# Reading a nanobody interface on a DUF7831 protein

The surface this nanobody covers, on a bacterial DUF7831 domain-containing protein, is made largely of loops, with some helix alongside. It offers glycine backbone, leucine side chains and positively charged arginines.

Target sequence: MFLQQGLMVIKQKMIYRQDLQQNPDKIYLFGDNEERRGLGGQAIQMRGEPNAVGVRTKRRPRLKESDFWTDETFDSNCRLIEEDLAPVRQHLAAGGTVIMPEDGIGTGLAQLAERAPKTYVYLQEAFASLI

Starting nanobody: EVQLVESGGGLVQPGGSLRLSCAASRFTFDDDDMYWVRQAPGKGLEWVSEIDLEGDVTGYPDSVKGRFTISRDNAKNTLYLQMNSLRPEDTAVYYCAADYDDEKMLLRLFREDYRGQGTLVTVSS

Predicted complex (target, then binder):
Amino acid sequence: MFLQQGLMVIKQKMIYRQDLQQNPDKIYLFGDNEERRGLGGQAIQMRGEPNAVGVRTKRRPRLKESDFWTDETFDSNCRLIEEDLAPVRQHLAAGGTVIMPEDGIGTGLAQLAERAPKTYVYLQEAFASLI
Amino acid sequence: EVQLVESGGGLVQPGGSLRLSCAASRFTFDDDDMYWVRQAPGKGLEWVSEIDLEGDVTGYPDSVKGRFTISRDNAKNTLYLQMNSLRPEDTAVYYCAADYDDEKMLLRLFREDYRGQGTLVTVSS
């Protein structure tokens, strides 16, 4: 199947919980937090499904200043991102498909580009490396 | 077991306004972050707004930011959503949710036999 080499990571404009349930062989990515809690943003569609992988981009689900990542913890942020991407890379290496939101991860409630721009660049490079 | 009852929906022209209410029956209302979600006809649930337990911090997706305002009155155990500049794409059944148990809330929101809950907002020209 020729399509596997260039299209293992697919961006999808709207992801619904039924999509995860109907496609259990695909991994779906969403932006998550270090507590792995809450239903804000993309998490309402994906949290709790066995084929969902949360990629952490914030400390806690709430929206106080201390709940956001900043580049003061850049090294730790990057380690957590790589930890979450490990099963994603394994799935891709096995020929699996990964679906991610077209709007991106870290771009909504996490405000990563504004609050942690170095971490944001790292995250974008990590996603680009999933090829 | 928290009981949440939504109200305030109705038919409104594009550009109009509505205020939704969510009444909670639990005495610990002020211990939870609260959310508004919505389901448009034939579509899945979409997160609309979030407010922290004290009412100080709010969150919105770009699709409603600047038009919708979430607020809460902890003395009355009531959550509000002020919706301004309404558009046809805001047509949906609106539900409130509380951040006390993700699994219980997911069951409540996604069970097919969830009857009579939510409040319908229809924006039609």

Structures and outcomes alike are computed here, and none is measured. Numbering is sequential along each chain, not an antibody scheme, and residues belong to the binder unless assigned to the target. Each round modifies the parent, the best design so far.

## 1. Positions 35 and 102

The predicted consequence of p.Tyr35Ser with p.Asp102Met is weakened binding. In the parent, Tyr35 of CDR1 lies against target Leu39 and Gly40, while Asp102 of CDR3 hydrogen-bonds to the backbone of target Gly38. The variant cannot be placed reliably. Losing both a ring and a polar anchor plausibly undermines the hold on this loop, and the parent stays.

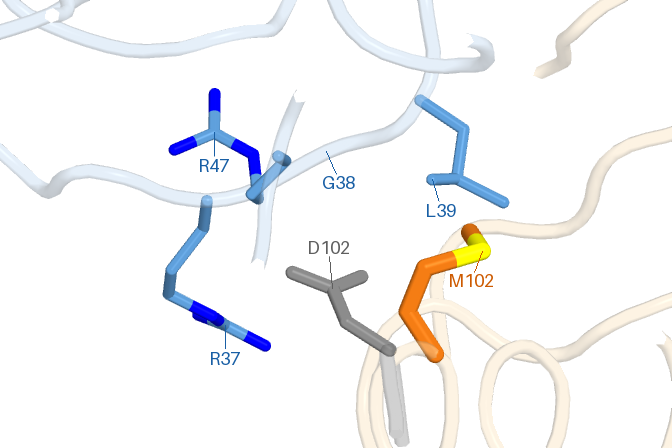
The p.Asp102Met site, with the old side chain gray, the new one orange, and target Arg37, Gly38 and Leu39 blue. Only one of the repeated predictions is pictured each time, with dashes for its possible hydrogen bonds; a bond that most other predictions lack is treated as absent in the text.

## 2. Positions 33 and 110

The binder is altered by p.Asp33Tyr and p.Phe110Leu, and its modelled grip stays about as it was. Tyr33 in CDR1 still meets target Arg62 but forfeits the salt bridge. The smaller Leu110 in CDR3 keeps target Arg17 and loses target Ile44. The lost contacts seem dispensable here, but neither replacement is kept.

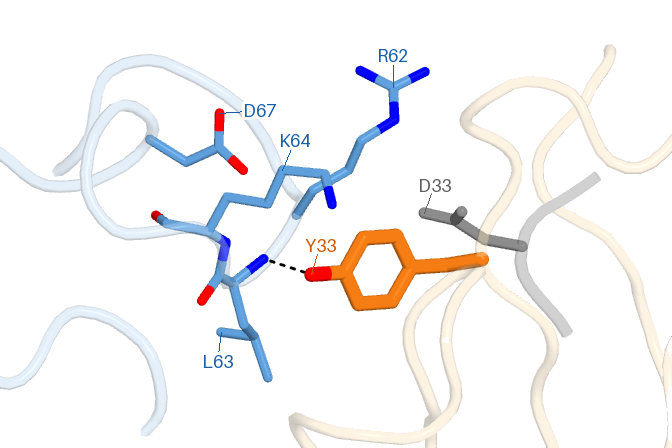
The p.Asp33Tyr site beside target Arg62, Leu63 and Lys64.

## 3. Positions 52 and 106

Introduced together, p.Asp52Asn and p.Leu106Phe are a predicted improvement for binding. Position 52 in CDR2 trades a salt bridge with target Lys64 for contact with target Leu63, while position 106 in CDR3 lets go of target Leu39.

The binder shifts: Asp32 now pairs with target Arg62, Asp33 hydrogen-bonds to the backbone of target Leu63, and framework Leu45 reaches target Ile44. These gains may outweigh the losses, which include the Glu54 bridge to target Lys64. Both replacements enter the parent, with neither credited alone.

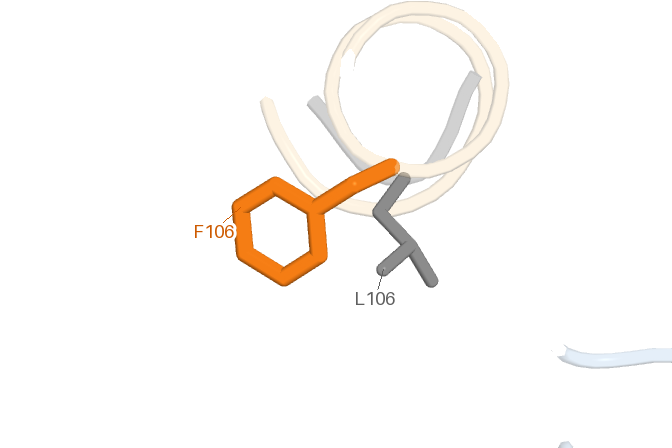
The p.Leu106Phe site, with the old binder overlaid on the new pose.

## 4. Positions 33 and 99

After p.Asp33Ser and p.Asp99Gly, the computed affinity is higher. Ser33 only grazes target Leu63, giving up the backbone hydrogen bond, and Gly99 in CDR3 loses the salt bridge that Asp99 makes with target Arg62 in the parent. The framework gains a backbone hydrogen bond between Trp47 and target Gln45. The local losses do not explain the improvement, though thinning a cluster of negative charges might help. This variant becomes the parent.

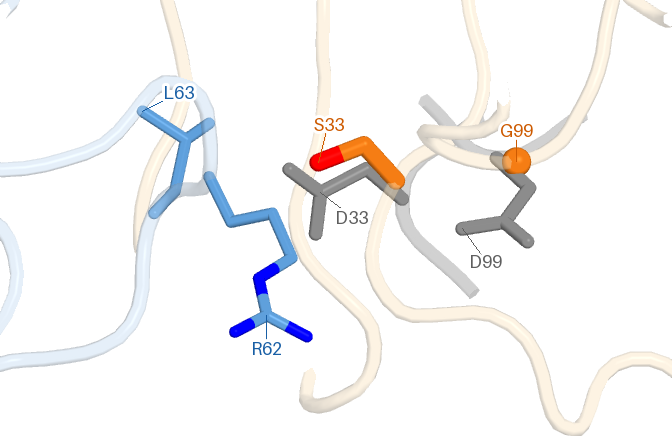
The p.Asp33Ser and p.Asp99Gly sites with target Arg62 and Leu63.

## 5. Positions 50, 102 and 110

The expected consequence of p.Glu50Thr, p.Asp102Phe and p.Phe110Arg is roughly preserved binding. Thr50 in CDR2 keeps target Leu109 but loses target Leu63. Phe102 exchanges a salt bridge and a hydrogen bond for packing against target Gly38 and Pro61. Arg110 pairs with target Glu49, yet sits near the like charge of target Arg17. Gains and costs may cancel, and the parent stands.

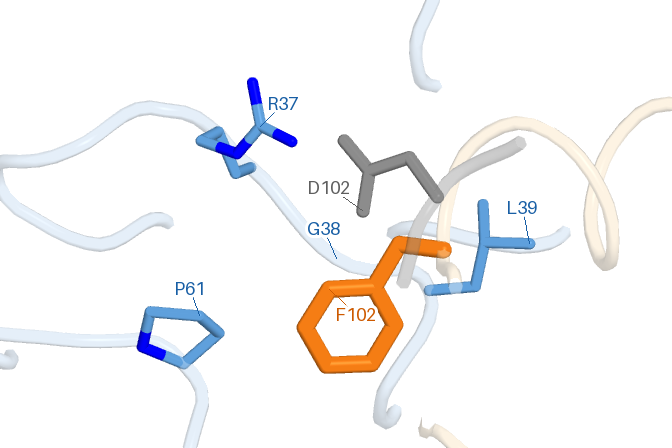
The p.Asp102Phe site among target Arg37, Gly38, Leu39 and Pro61.

## 6. Positions 52 and 59

The binder receives p.Asn52Asp and p.Gly59Lys, and its predicted grip is greatly loosened. The parent's Asn52 hydrogen-bonds to the backbone of target Leu63, and Gly59, also in CDR2, brushes target Leu109. Aspartate lacks the amide's hydrogen-bond donor, and lysine adds bulk and charge. Either could be responsible, but no dependable pose emerges to show it. Both are discarded.

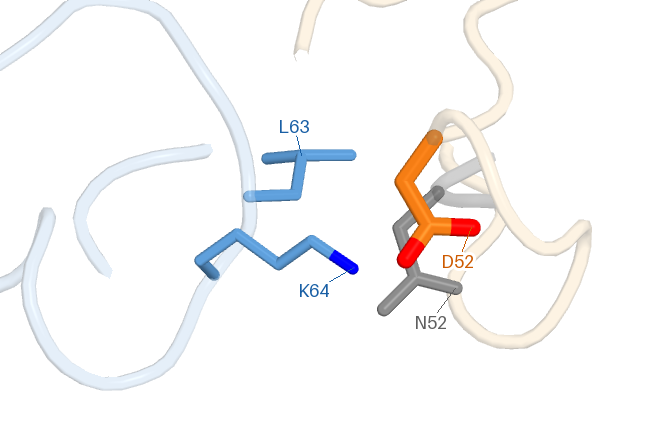
The p.Asn52Asp site next to target Leu63 and Lys64.

## 7. Positions 50 and 57

Introduced into CDR2, p.Glu50Tyr and p.Val57His are a large setback for modelled binding. Both original residues rest against target Leu63, and Glu50 also meets target Leu109. Two rings may overcrowd this patch, although the variant's placement is too uncertain to tell. The parent is retained.

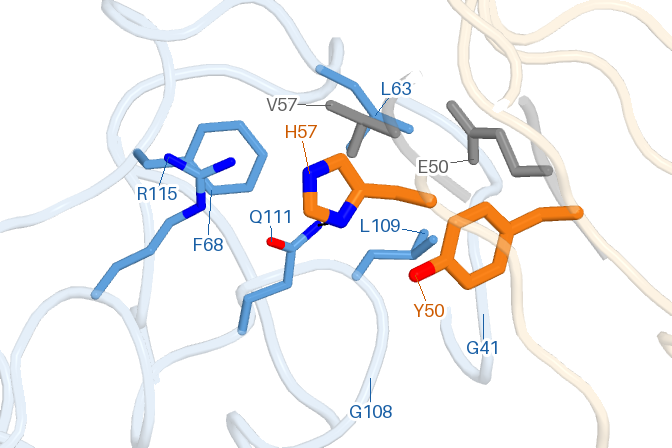
The p.Glu50Tyr and p.Val57His sites with target Leu63, Phe68 and Leu109.

## 8. Positions 50 and 102

After p.Glu50Asp and p.Asp102Glu, the predicted affinity is much lower. The shorter Asp50 no longer reaches target Leu63, whereas Glu102 retains the bonds to target Arg37 and Gly38. The backbone hydrogen bond with target Gln45 passes from Trp47 to Leu45. Charge is conserved, so side-chain length probably matters at one or both sites. Neither replacement is kept.

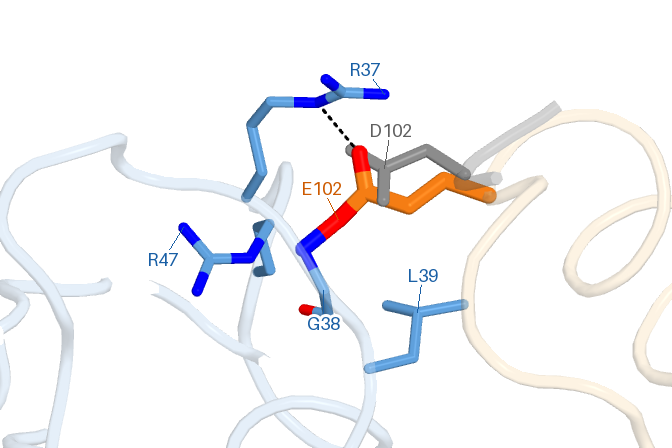
The p.Asp102Glu site near target Arg37, Gly38 and Leu39.

## 9. Positions 106 and 111

The computed consequence of p.Phe106Leu with p.Arg111Asn is essentially preserved binding. Leu106 settles against target Leu39, which phenylalanine only skims, and position 111 has no lasting contact either way. This hints that the phenylalanine is not essential, though the parent carries it onward.

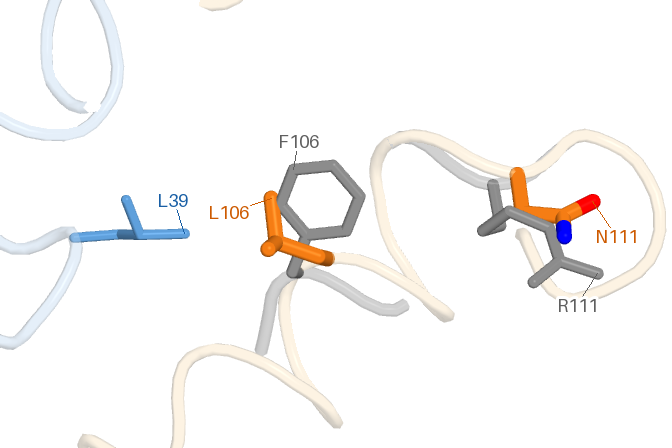
The p.Phe106Leu and p.Arg111Asn sites with target Leu39.

## 10. Positions 33, 59 and 105

The binder is altered by p.Ser33Tyr, p.Gly59Lys and p.Met105Leu, and its expected grip is sharply loosened. In the parent, Ser33 and Gly59 lightly touch target Leu63 and Leu109 respectively, and Met105 leans on target Leu39. The variant has no trustworthy pose and is dropped. Lys59 also appears in the setback of round 6, making it a suspect, though it is not tested alone.

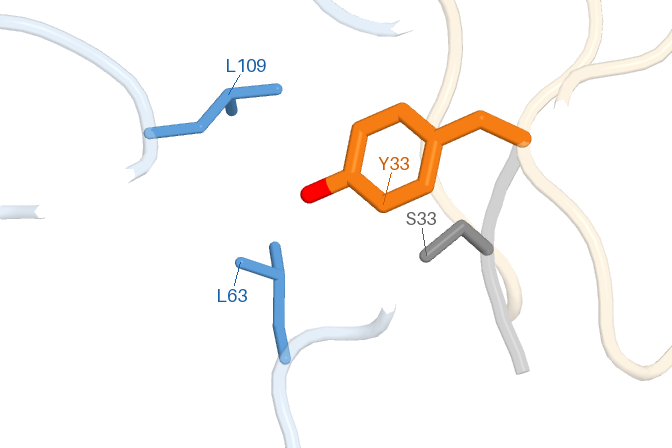
The p.Ser33Tyr site with target Leu63 and Leu109.

## 11. Positions 33, 35 and 110

Introduced together, p.Ser33Asp, p.Tyr35Met and p.Phe110Leu improve predicted binding. Asp33 lies against target Arg62 and Leu63 and regains the hydrogen bond to the latter's backbone. Met35 maintains contact with target Gly40, and position 110 moves from target Ile44 to target Leu39. A closer fit to both loops may explain the gain, and all three replacements pass into the parent.

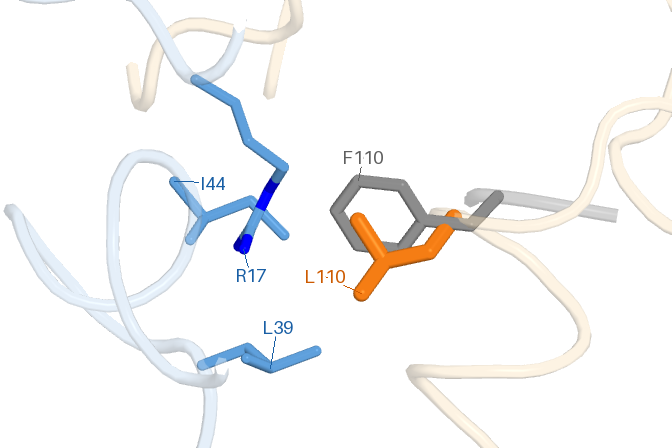
The p.Phe110Leu site among target Arg17, Leu39 and Ile44.

## 12. Positions 32 and 106

After p.Asp32Pro and p.Phe106Tyr, the modelled affinity is about the same. Pro32 in CDR1 abandons a salt bridge with target Arg62, while Tyr106 skims target Leu39 just as phenylalanine does. That bridge apparently contributes little. The parent is unchanged.

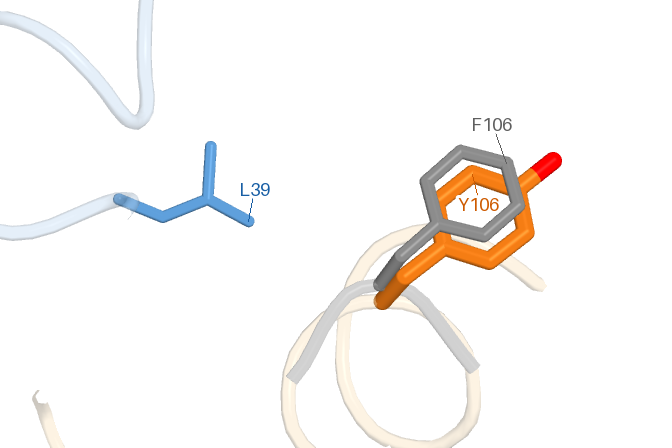
The p.Phe106Tyr site beside target Leu39.

## 13. Positions 100 and 103

The predicted consequence of p.Tyr100Pro with p.Glu103Asp, both in CDR3, is largely preserved binding. Position 100 swaps contact with target Arg62 for a main-chain hydrogen bond with target Leu39, and Asp31 gains a backbone hydrogen bond with target Arg62, perhaps compensating. Position 103 makes no stable contact in either form. The parent stays.

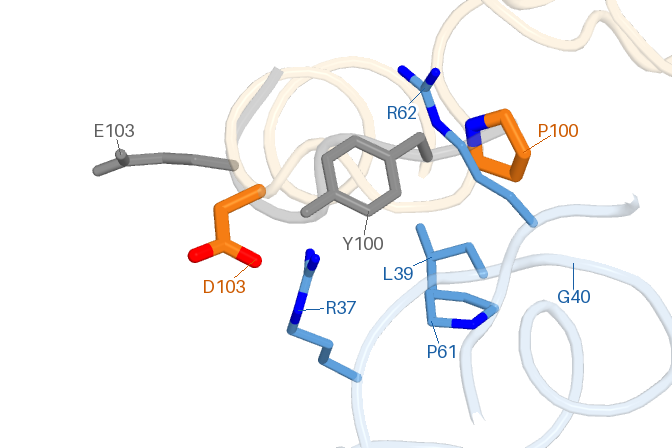
The p.Tyr100Pro and p.Glu103Asp sites with target Arg37, Leu39 and Arg62.

## 14. Positions 52 and 102

The binder takes p.Asn52Val and p.Asp102Glu, and its computed grip is greatly loosened. Val52 still meets target Leu63, but its side chain cannot hydrogen-bond. Glu102 keeps the aspartate's contacts, while Met35 loses target Gly40. The missing amide is a plausible cause, yet Glu102 also features in the setback of round 8 and cannot be cleared. Both are rejected.

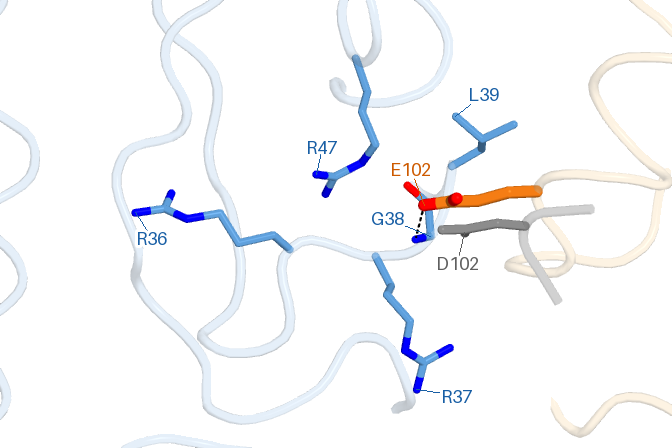
The p.Asp102Glu site alongside target Arg36, Arg37, Gly38 and Leu39.

## 15. Positions 100 and 105

Introduced into CDR3, p.Tyr100Thr and p.Met105Gly are roughly neutral for predicted binding. As with proline, Thr100 leaves target Arg62 and bonds backbone to backbone with target Leu39, while Asp31 engages target Arg62. This may offset losing the methionine's contact with target Leu39 and the Asp102 hydrogen bond to target Gly38. The parent is retained.

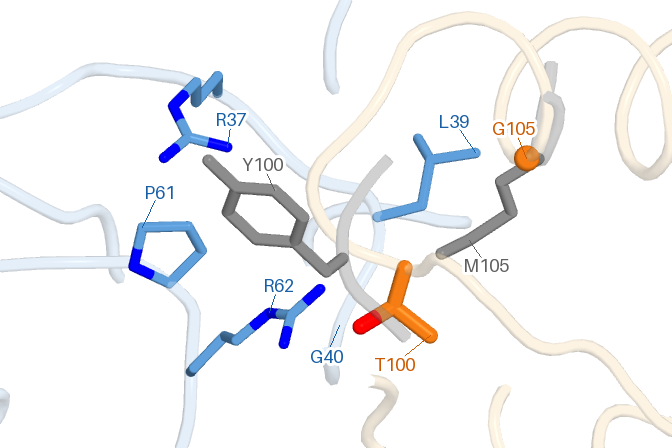
The p.Tyr100Thr and p.Met105Gly sites with target Leu39, Gly40 and Arg62.

## What this target asks of a binder

The best design is that of round 11, predicted to bind far better than the start. It carries p.Tyr35Met, p.Asp52Asn, p.Asp99Gly, p.Leu106Phe and p.Phe110Leu.

Final nanobody: EVQLVESGGGLVQPGGSLRLSCAASRFTFDDDDMMWVRQAPGKGLEWVSEINLEGDVTGYPDSVKGRFTISRDNAKNTLYLQMNSLRPEDTAVYYCAAGYDDEKMFLRLLREDYRGQGTLVTVSS

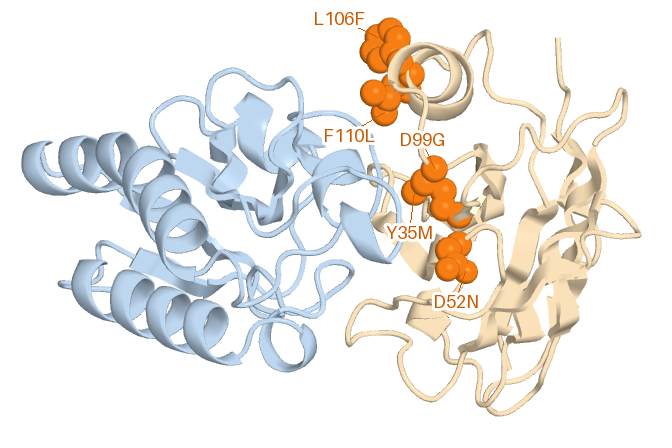
The final complex, with the target pale blue, the binder pale orange, and side chains differing from the start as orange spheres.

The predictions favor a binder that surrounds target Leu63, with Asn52 and Asp33 bonding to its backbone and Glu50 and Val57 fitted against it. Along target Arg37 to Gly40, they favor the short, polar Asp102 amid nonpolar Met35, Met105 and Leu110. Framework Leu45 and Trp47 add hydrophobic support at target Ile44 and Leu109. Positions 32, 100, 103, 106 and 111 appear tolerant, and even Met105 can be spared in one pairing.

Because replacements come in groups, the warnings apply to combinations. The predictions disfavor those that put lysine at 59, remove the amide at 52, place rings at both 50 and 57, lengthen Asp102 to glutamate, or pair Ser35 with Met102. Overall, they appear to reward close fit and hydrogen bonds to the target's backbone more than additional salt bridges.